Substitutions in a nanobody designed against PqqD

The target is coenzyme PQQ synthesis protein D (PqqD) from Pseudonocardiaceae.

Target sequence: MSTEQATRIAVGPIRAVNENEYVATVDGGEHRVLLPHWLLAKLVAREYCQDELDGPRAVEAAVRALVEVHPGRPLPDVIEVDRLVRAEHDYLDHLASRLCRH

Starting nanobody, numbered sequentially along the chain: QVQLQESGGGLVQAGGSLRLSCAASGSTISDYNMGWYRQAPGKEREFVATISSSGSTDYADSVKGRFTISRDNAKNTVYLQMNSLKPEDTAVYYCAVFRIRLTRGGRGRVYWGQGTQVTVSS

In silico complex, binder last:
Amino acid sequence: MSTEQATRIAVGPIRAVNENEYVATVDGGEHRVLLPHWLLAKLVAREYCQDELDGPRAVEAAVRALVEVHPGRPLPDVIEVDRLVRAEHDYLDHLASRLCRH
Amino acid sequence: QVQLQESGGGLVQAGGSLRLSCAASGSTISDYNMGWYRQAPGKEREFVATISSSGSTDYADSVKGRFTISRDNAKNTVYLQMNSLKPEDTAVYYCAVFRIRLTRGGRGRVYWGQGTQVTVSS
């Protein structure tokens, strides 16, 4: 159920404000996504996350992972990915599985 | 295109210090994000510290306050100053350089060094 919901949402367009912040359109609404570059540096250590470090792709993965771990909840206007990684059980694993090859 | 060579590892007593260096060749790395990672026997490789192309830094919680990452773009080199070393810091330390693409569909590449052993005796 949560995986199907995460797959069904429409994510895009995504534009970078800078290397740490993006604006993503999700189901027609705009959301600010705070995705600091050092979080992607942490993902580099994971064994299957080797080949592509793409900010907009990481933003899409972060949004879909949030829907997966918080199914049925409205997305916040500001999505703070570093807080989600620290505060939410398994969020990092969901993010990595969507961003990195396994 | 980019080759990385770590140095500065070795055996040190608990409470001691080491300074690791990672020298890059093949390309100038001033536009790259850089990081240090470590892998202890039987464990997965883990993040230690990163420094962005703009100089912003971050650290794993286990090393905050003890380790300092820095870069010298003129020498094409990144450093890890490790103070107050503990036996649990024993690992092979790897440097990496990489770019994060800001436009969709970009192709980034992570370049890894060969690693340098750090052993902290109790």

All structures and binding effects here are computed and would need experiments to confirm them.

Problem: The binder's Phe98 rests against PqqD's Ala41, Val44 and Leu53, while its Thr103 grazes the target. How would binding shift with p.Phe98Met + p.Thr103Asn?

Solution: It would probably weaken sharply, and no reliable complex emerges. Flexible methionine may replace the ring poorly, though either substitution could be responsible.

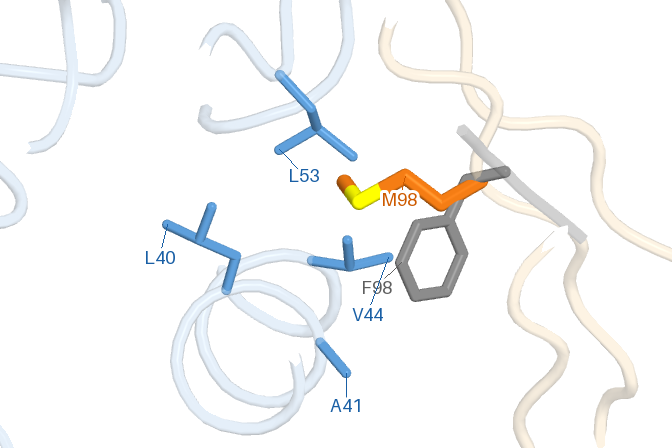
The p.Phe98Met substitution, overlaid on the earlier pose near target Leu40, Ala41, Val44 and Leu53, with the old side chain gray, the new orange and the target blue. These views use one predicted model apiece and draw its polar contacts as dashes; the text goes by what most predictions agree on, which may be fewer bonds.

Problem: Binder Ser52 touches target His37, and binder Arg101 forms backbone hydrogen bonds with target Leu53 and Gly55. What would p.Ser52Glu + p.Arg101Gly do to engagement?

Solution: Probably much weaker engagement, with placement uncertain. Glutamate may crowd the interface, or glycine may loosen the CDR3 loop.

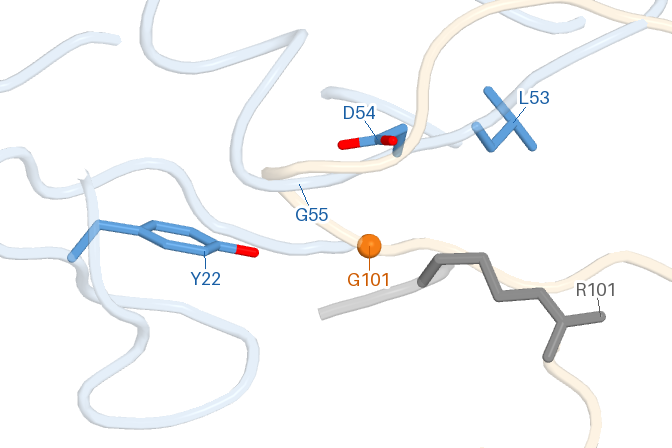
The p.Arg101Gly substitution, overlaid on the earlier pose near target Leu53 and Gly55.

Problem: Binder Ser52 meets target His37, and binder Gly108 skims target Asp51 to Leu53. Does p.Ser52Gly + p.Gly108Ala hurt or help?

Solution: Neither, by prediction. Gly52 only brushes His37, Ala108 stays peripheral, and the binder's Phe98 and Arg101 let go of target Leu53. Those contacts seem dispensable here.

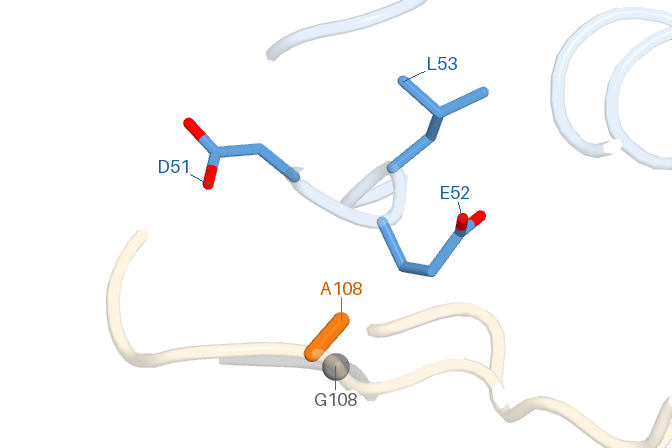
The p.Gly108Ala substitution beside target Asp51, Glu52 and Leu53.

Problem: Binder Ser53 grazes target Glu19, and binder Arg107 has no lasting partner. Is p.Ser53Gly + p.Arg107Gly a downgrade?

Solution: No, a predicted upgrade, and it becomes the working design. Neither glycine holds the target, and binder Phe98 loses target Leu53, so contacts do not explain the gain.

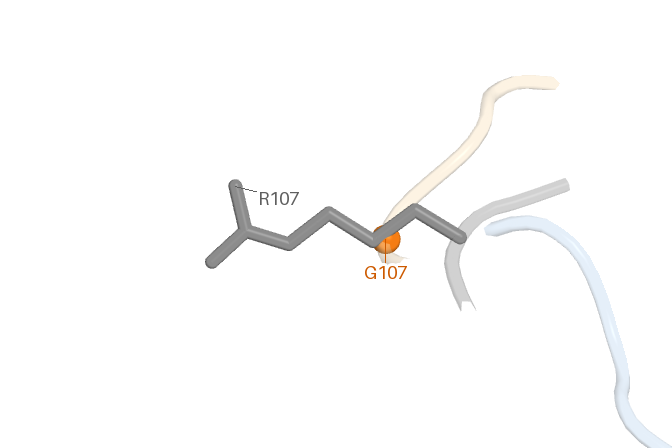
The p.Arg107Gly substitution, with no target residue close enough to draw.

Problem: Binder Ser54 hydrogen-bonds to target Glu19, and binder Gly108 now pairs with target Glu52's backbone. How would binding respond to p.Ser54Asn + p.Gly108Val?

Solution: It would likely weaken greatly, leaving no dependable pose. Branched valine may not fit where glycine and alanine do, though Asn54 is not ruled out.

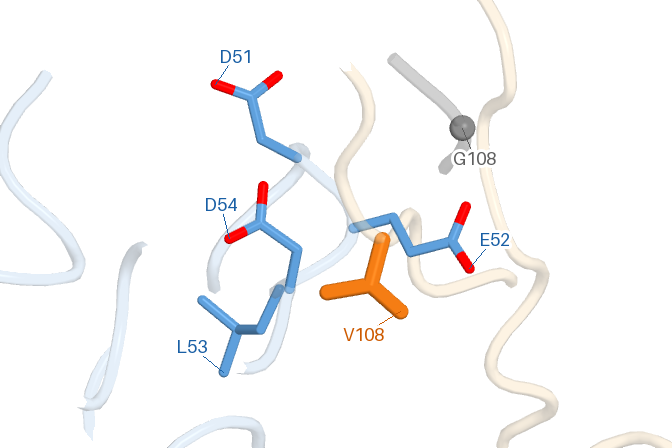
The p.Gly108Val substitution, overlaid on the earlier pose near target Asp51 to Asp54.

Problem: Binder Gly53 has no stable partner, and binder Thr103 skims target Asp54 and Pro56. What follows for engagement from p.Gly53Ser + p.Thr103Val?

Solution: Probably no change. Ser53 finds no partner, and similarly shaped Val103 keeps threonine's light touch. Restoring serine at no evident cost hints that the earlier gain came from Gly107.

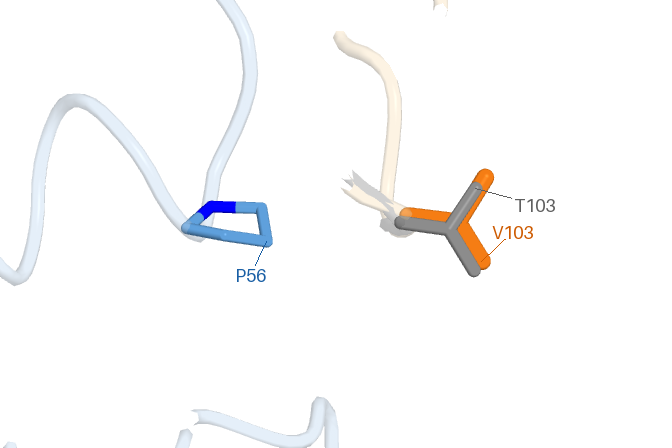
The p.Thr103Val substitution beside target Pro56.

Problem: Binder Ile100 sits against target His37 and Leu40, and binder Gly105's backbone bonds to target Asp54. Does p.Ile100Val + p.Gly105Ser hurt or help?

Solution: It is predicted to hurt. Val100 keeps its partners, but Ser105 loses the bond. Binder Gly108 gains a backbone bond to target Leu53, while binder Phe47, Ser52 and Phe98 lose target Ala41, His37 and Val44, respectively. The shorter valine may subtly reseat the binder.

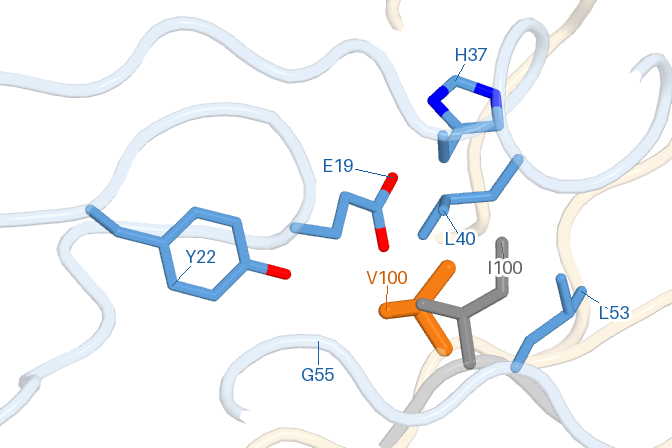
The p.Ile100Val substitution among target residues including His37 and Leu40.

Problem: Binder Ser54 bonds to target Glu19, while binder Arg104 lies on target Pro56 and forms a salt bridge with Glu60. Would p.Ser54Lys + p.Arg104Trp be a step down?

Solution: No, essentially a lateral move in the model. Lys54 only grazes Glu19, and Trp104 covers target Ile14 and Pro56. Nonpolar contact may offset the lost polar bonds.

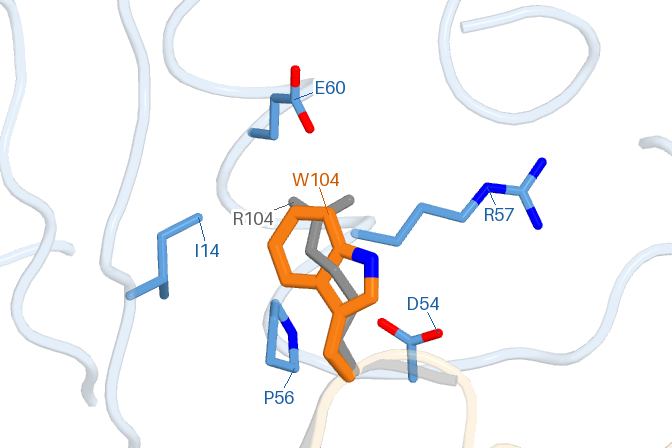
The p.Arg104Trp substitution near target Ile14, Pro56 and Glu60.

Problem: Binder Met34 makes no steady contact, while binder Val110 touches target Val44 and bonds to Gln50's backbone. How would binding shift with p.Met34Val + p.Val110Pro?

Solution: It would probably strengthen, and both substitutions join the working design. Val34 stays off the target, and Pro110 keeps Val44 but loses the backbone bond. Binder Ser52 gains a hydrogen bond to target Glu19, and binder Ser56 nestles against and bonds to target His37. Proline may stiffen CDR3, or Val34 may adjust the nanobody's core.

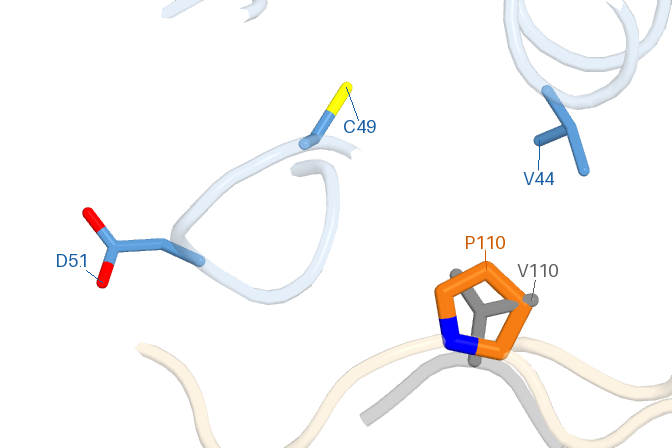
The p.Val110Pro substitution near target Val44, Cys49 and Asp51.

Problem: Binder Asp58 touches and hydrogen-bonds to target Trp38, and binder Arg104 still meets target Pro56 and Glu60. What would p.Asp58Gly + p.Arg104Tyr do to engagement?

Solution: Probably stronger engagement, so both carry forward. Gly58 scarcely reaches Trp38, and Tyr104 keeps Pro56 without the salt bridge. A ring may suit proline's nonpolar face, or removing a charge beside Trp38 may help, but the effects cannot be separated.

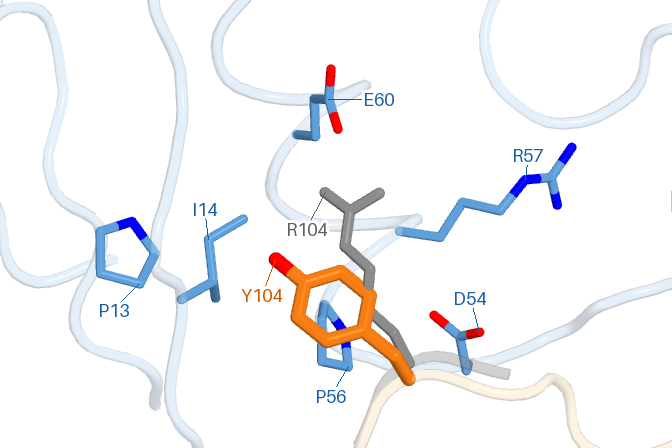
The p.Arg104Tyr substitution near target Ile14, Pro56 and Glu60.

Problem: Binder Ile100 contacts target His37 and Leu40, and binder Gly108 now brushes target Gln50. Does p.Ile100His + p.Gly108Asn hurt or help?

Solution: It likely hurts badly, and the model cannot settle on a pose. A polar ring may suit Leu40 poorly, and asparagine may crowd position 108.

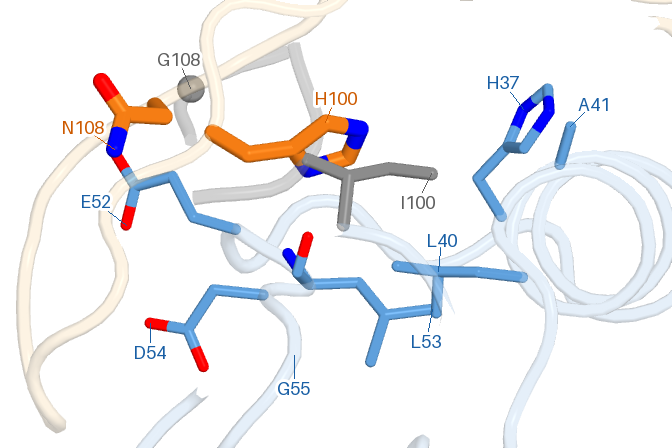
The p.Ile100His + p.Gly108Asn pair near target His37, Leu40 and Glu52 to Gly55.

Problem: Binder Asp31 lacks a steady partner, and binder Gly107 skims target Glu52 and Leu53. Is p.Asp31Asn + p.Gly107Asn a downgrade?

Solution: No, the prediction is about level. Asn31 stays unengaged and Asn107 grazes target Asp51 and Glu52, suggesting that both positions have room for small polar groups.

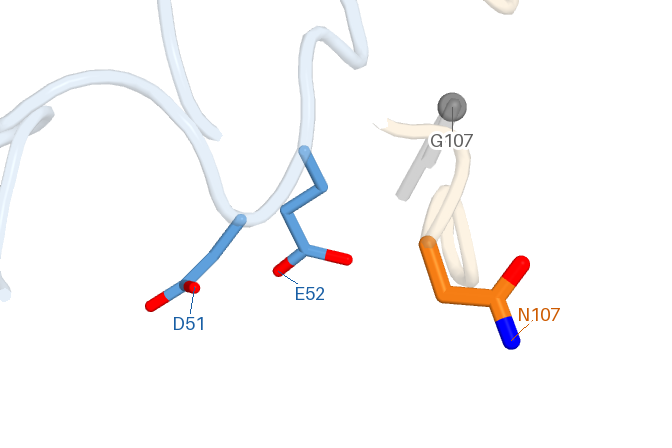
The p.Gly107Asn substitution beside target Asp51 and Glu52, with the old binder overlaid on the new pose.

Problem: Binder Gly53 remains unengaged, and binder Phe98 again contacts target Ala41, Val44 and Leu53. How would binding respond to p.Gly53Ser + p.Phe98Trp?

Solution: It would likely weaken sharply. Ser53 makes no steady contact, and Trp98 loses Leu53. Binder Ile100 trades target His37 for Asp54, binder Arg101 loses Asp54, and binder Gly107 bonds to Leu53's backbone. Since Ser53 was tolerated before, the oversized ring probably displaces CDR3.

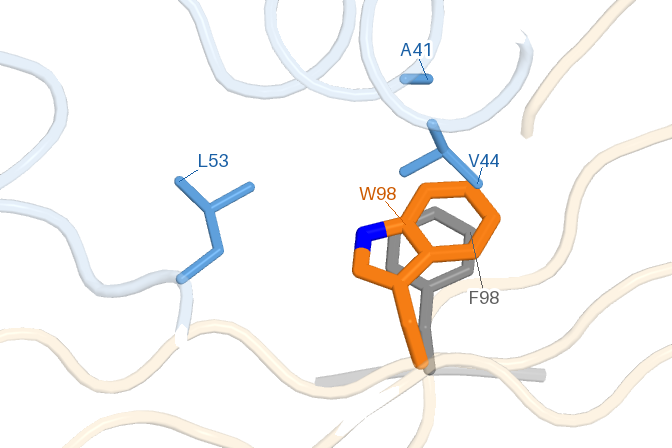
The p.Phe98Trp substitution against target Ala41, Val44 and Leu53.

Problem: Binder Arg99 grazes target Leu53, while binder Leu102 lies across target Ala16, Asn18 and Glu19. What follows for engagement from p.Arg99Trp + p.Leu102Gly?

Solution: Probably weaker engagement. Trp99 remains marginal, and Gly102 only brushes target Ala16 and Pro56. Binder Tyr104 loses Pro56, and binder Gly105 loses its bond to target Asp54. Leucine's bulk likely anchors the loop tip.

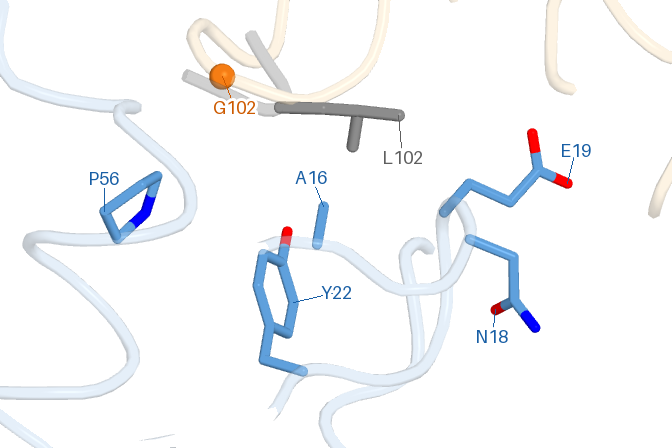
The p.Leu102Gly substitution near target Ala16, Asn18, Glu19 and Pro56.

Problem: Binder Ser54 hydrogen-bonds to target Glu19, and binder Gly105's backbone to target Asp54. Does p.Ser54Asn + p.Gly105Asp hurt or help?

Solution: Probably neither. Asn54 keeps its bond, while Asp105 disengages at no apparent cost. This points toward Val108 and Val100 as the trouble in the earlier variants that changed these positions.

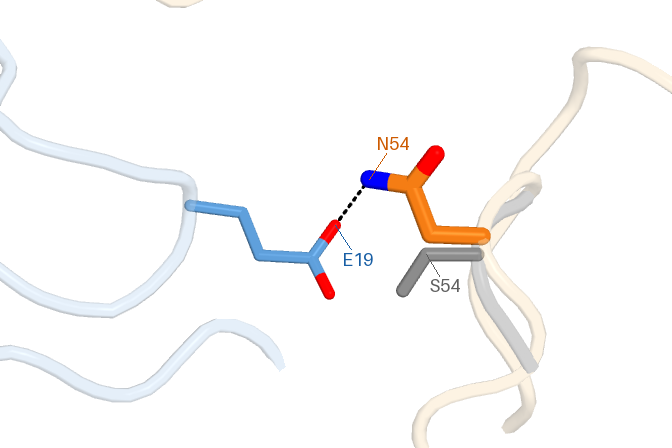
The p.Ser54Asn substitution beside target Glu19.

Problem: Binder Ser56 holds target His37 through backbone and side chain, and binder Ile100 touches His37 and Leu40. Would p.Ser56Gly + p.Ile100Arg be a step down?

Solution: Yes, a steep predicted downgrade with no trustworthy pose. Glycine removes a bonding hydroxyl, and arginine brings a long, charged chain to a partly nonpolar site. Either could be responsible.

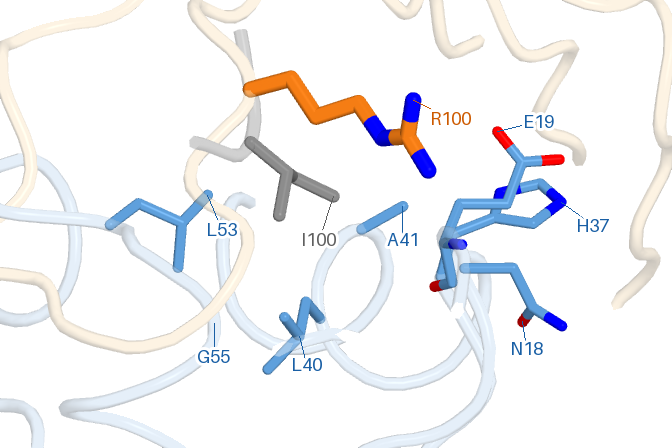
The p.Ile100Arg substitution, overlaid on the earlier pose near target His37 and Leu40.

Problem: Binder Phe98 contacts target Ala41, Val44 and Leu53, and binder Arg99 skims Leu53. How would binding shift with p.Phe98Trp + p.Arg99Ile?

Solution: It would probably weaken greatly, with placement unresolved. Tryptophan again seems too large, although Ile99 may contribute.

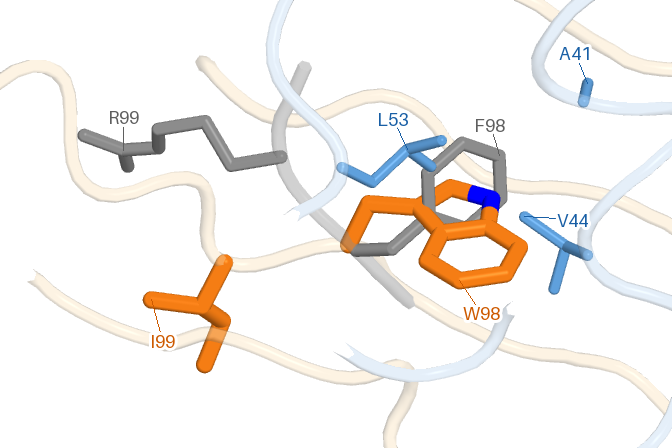
The p.Phe98Trp + p.Arg99Ile pair, overlaid on the earlier pose near target Ala41, Val44 and Leu53.

The best design overall carries p.Met34Val + p.Ser53Gly + p.Asp58Gly + p.Arg104Tyr + p.Arg107Gly + p.Val110Pro. It is predicted to bind far better than the start, with a confidently modelled interface.

Final sequence: QVQLQESGGGLVQAGGSLRLSCAASGSTISDYNVGWYRQAPGKEREFVATISGSGSTGYADSVKGRFTISRDNAKNTVYLQMNSLKPEDTAVYYCAVFRIRLTYGGGGRPYWGQGTQVTVSS

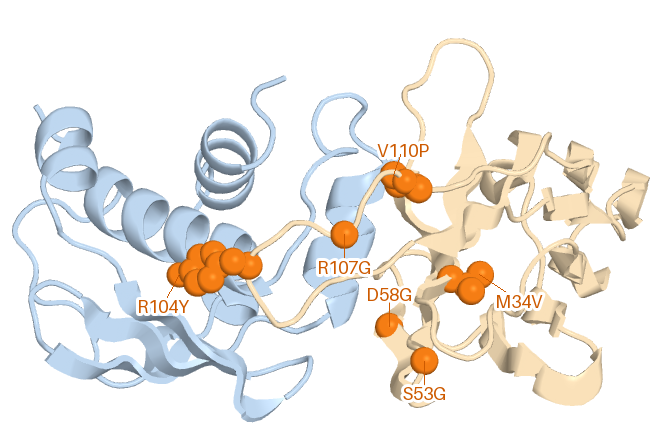
The final complex, with the target pale blue, the binder pale orange and side chains that differ from the start as orange spheres.

Against PqqD, the predictions favor nonpolar side chains of closely matched size along the helix from His37 to Ala45. The binder's Phe98 and Ile100 appear central, as every variant replacing either fares worse. Binder Tyr37, Phe47, Thr50 and Trp112 also cover this helix, though they go untested, and Tyr37 bonds to target Ala41's backbone.

Around that core, the models favor small hydrogen-bonding residues at binder positions 52, 54 and 56, facing target Glu19 and His37. They also favor binder Leu102 beside target Ala16, and binder Arg101's backbone paired with target Gly55. Tyrosine at binder position 104 suits target Pro56 without needing a salt bridge. Binder Val34, Gly58, Gly107 and Pro110 are worth keeping, though each arrives with a second substitution.

The predictions argue against methionine or tryptophan at binder position 98, shorter or polar residues at 100, glycine at 102, anything larger than alanine at 108, and the pairing of Glu52 with Gly101.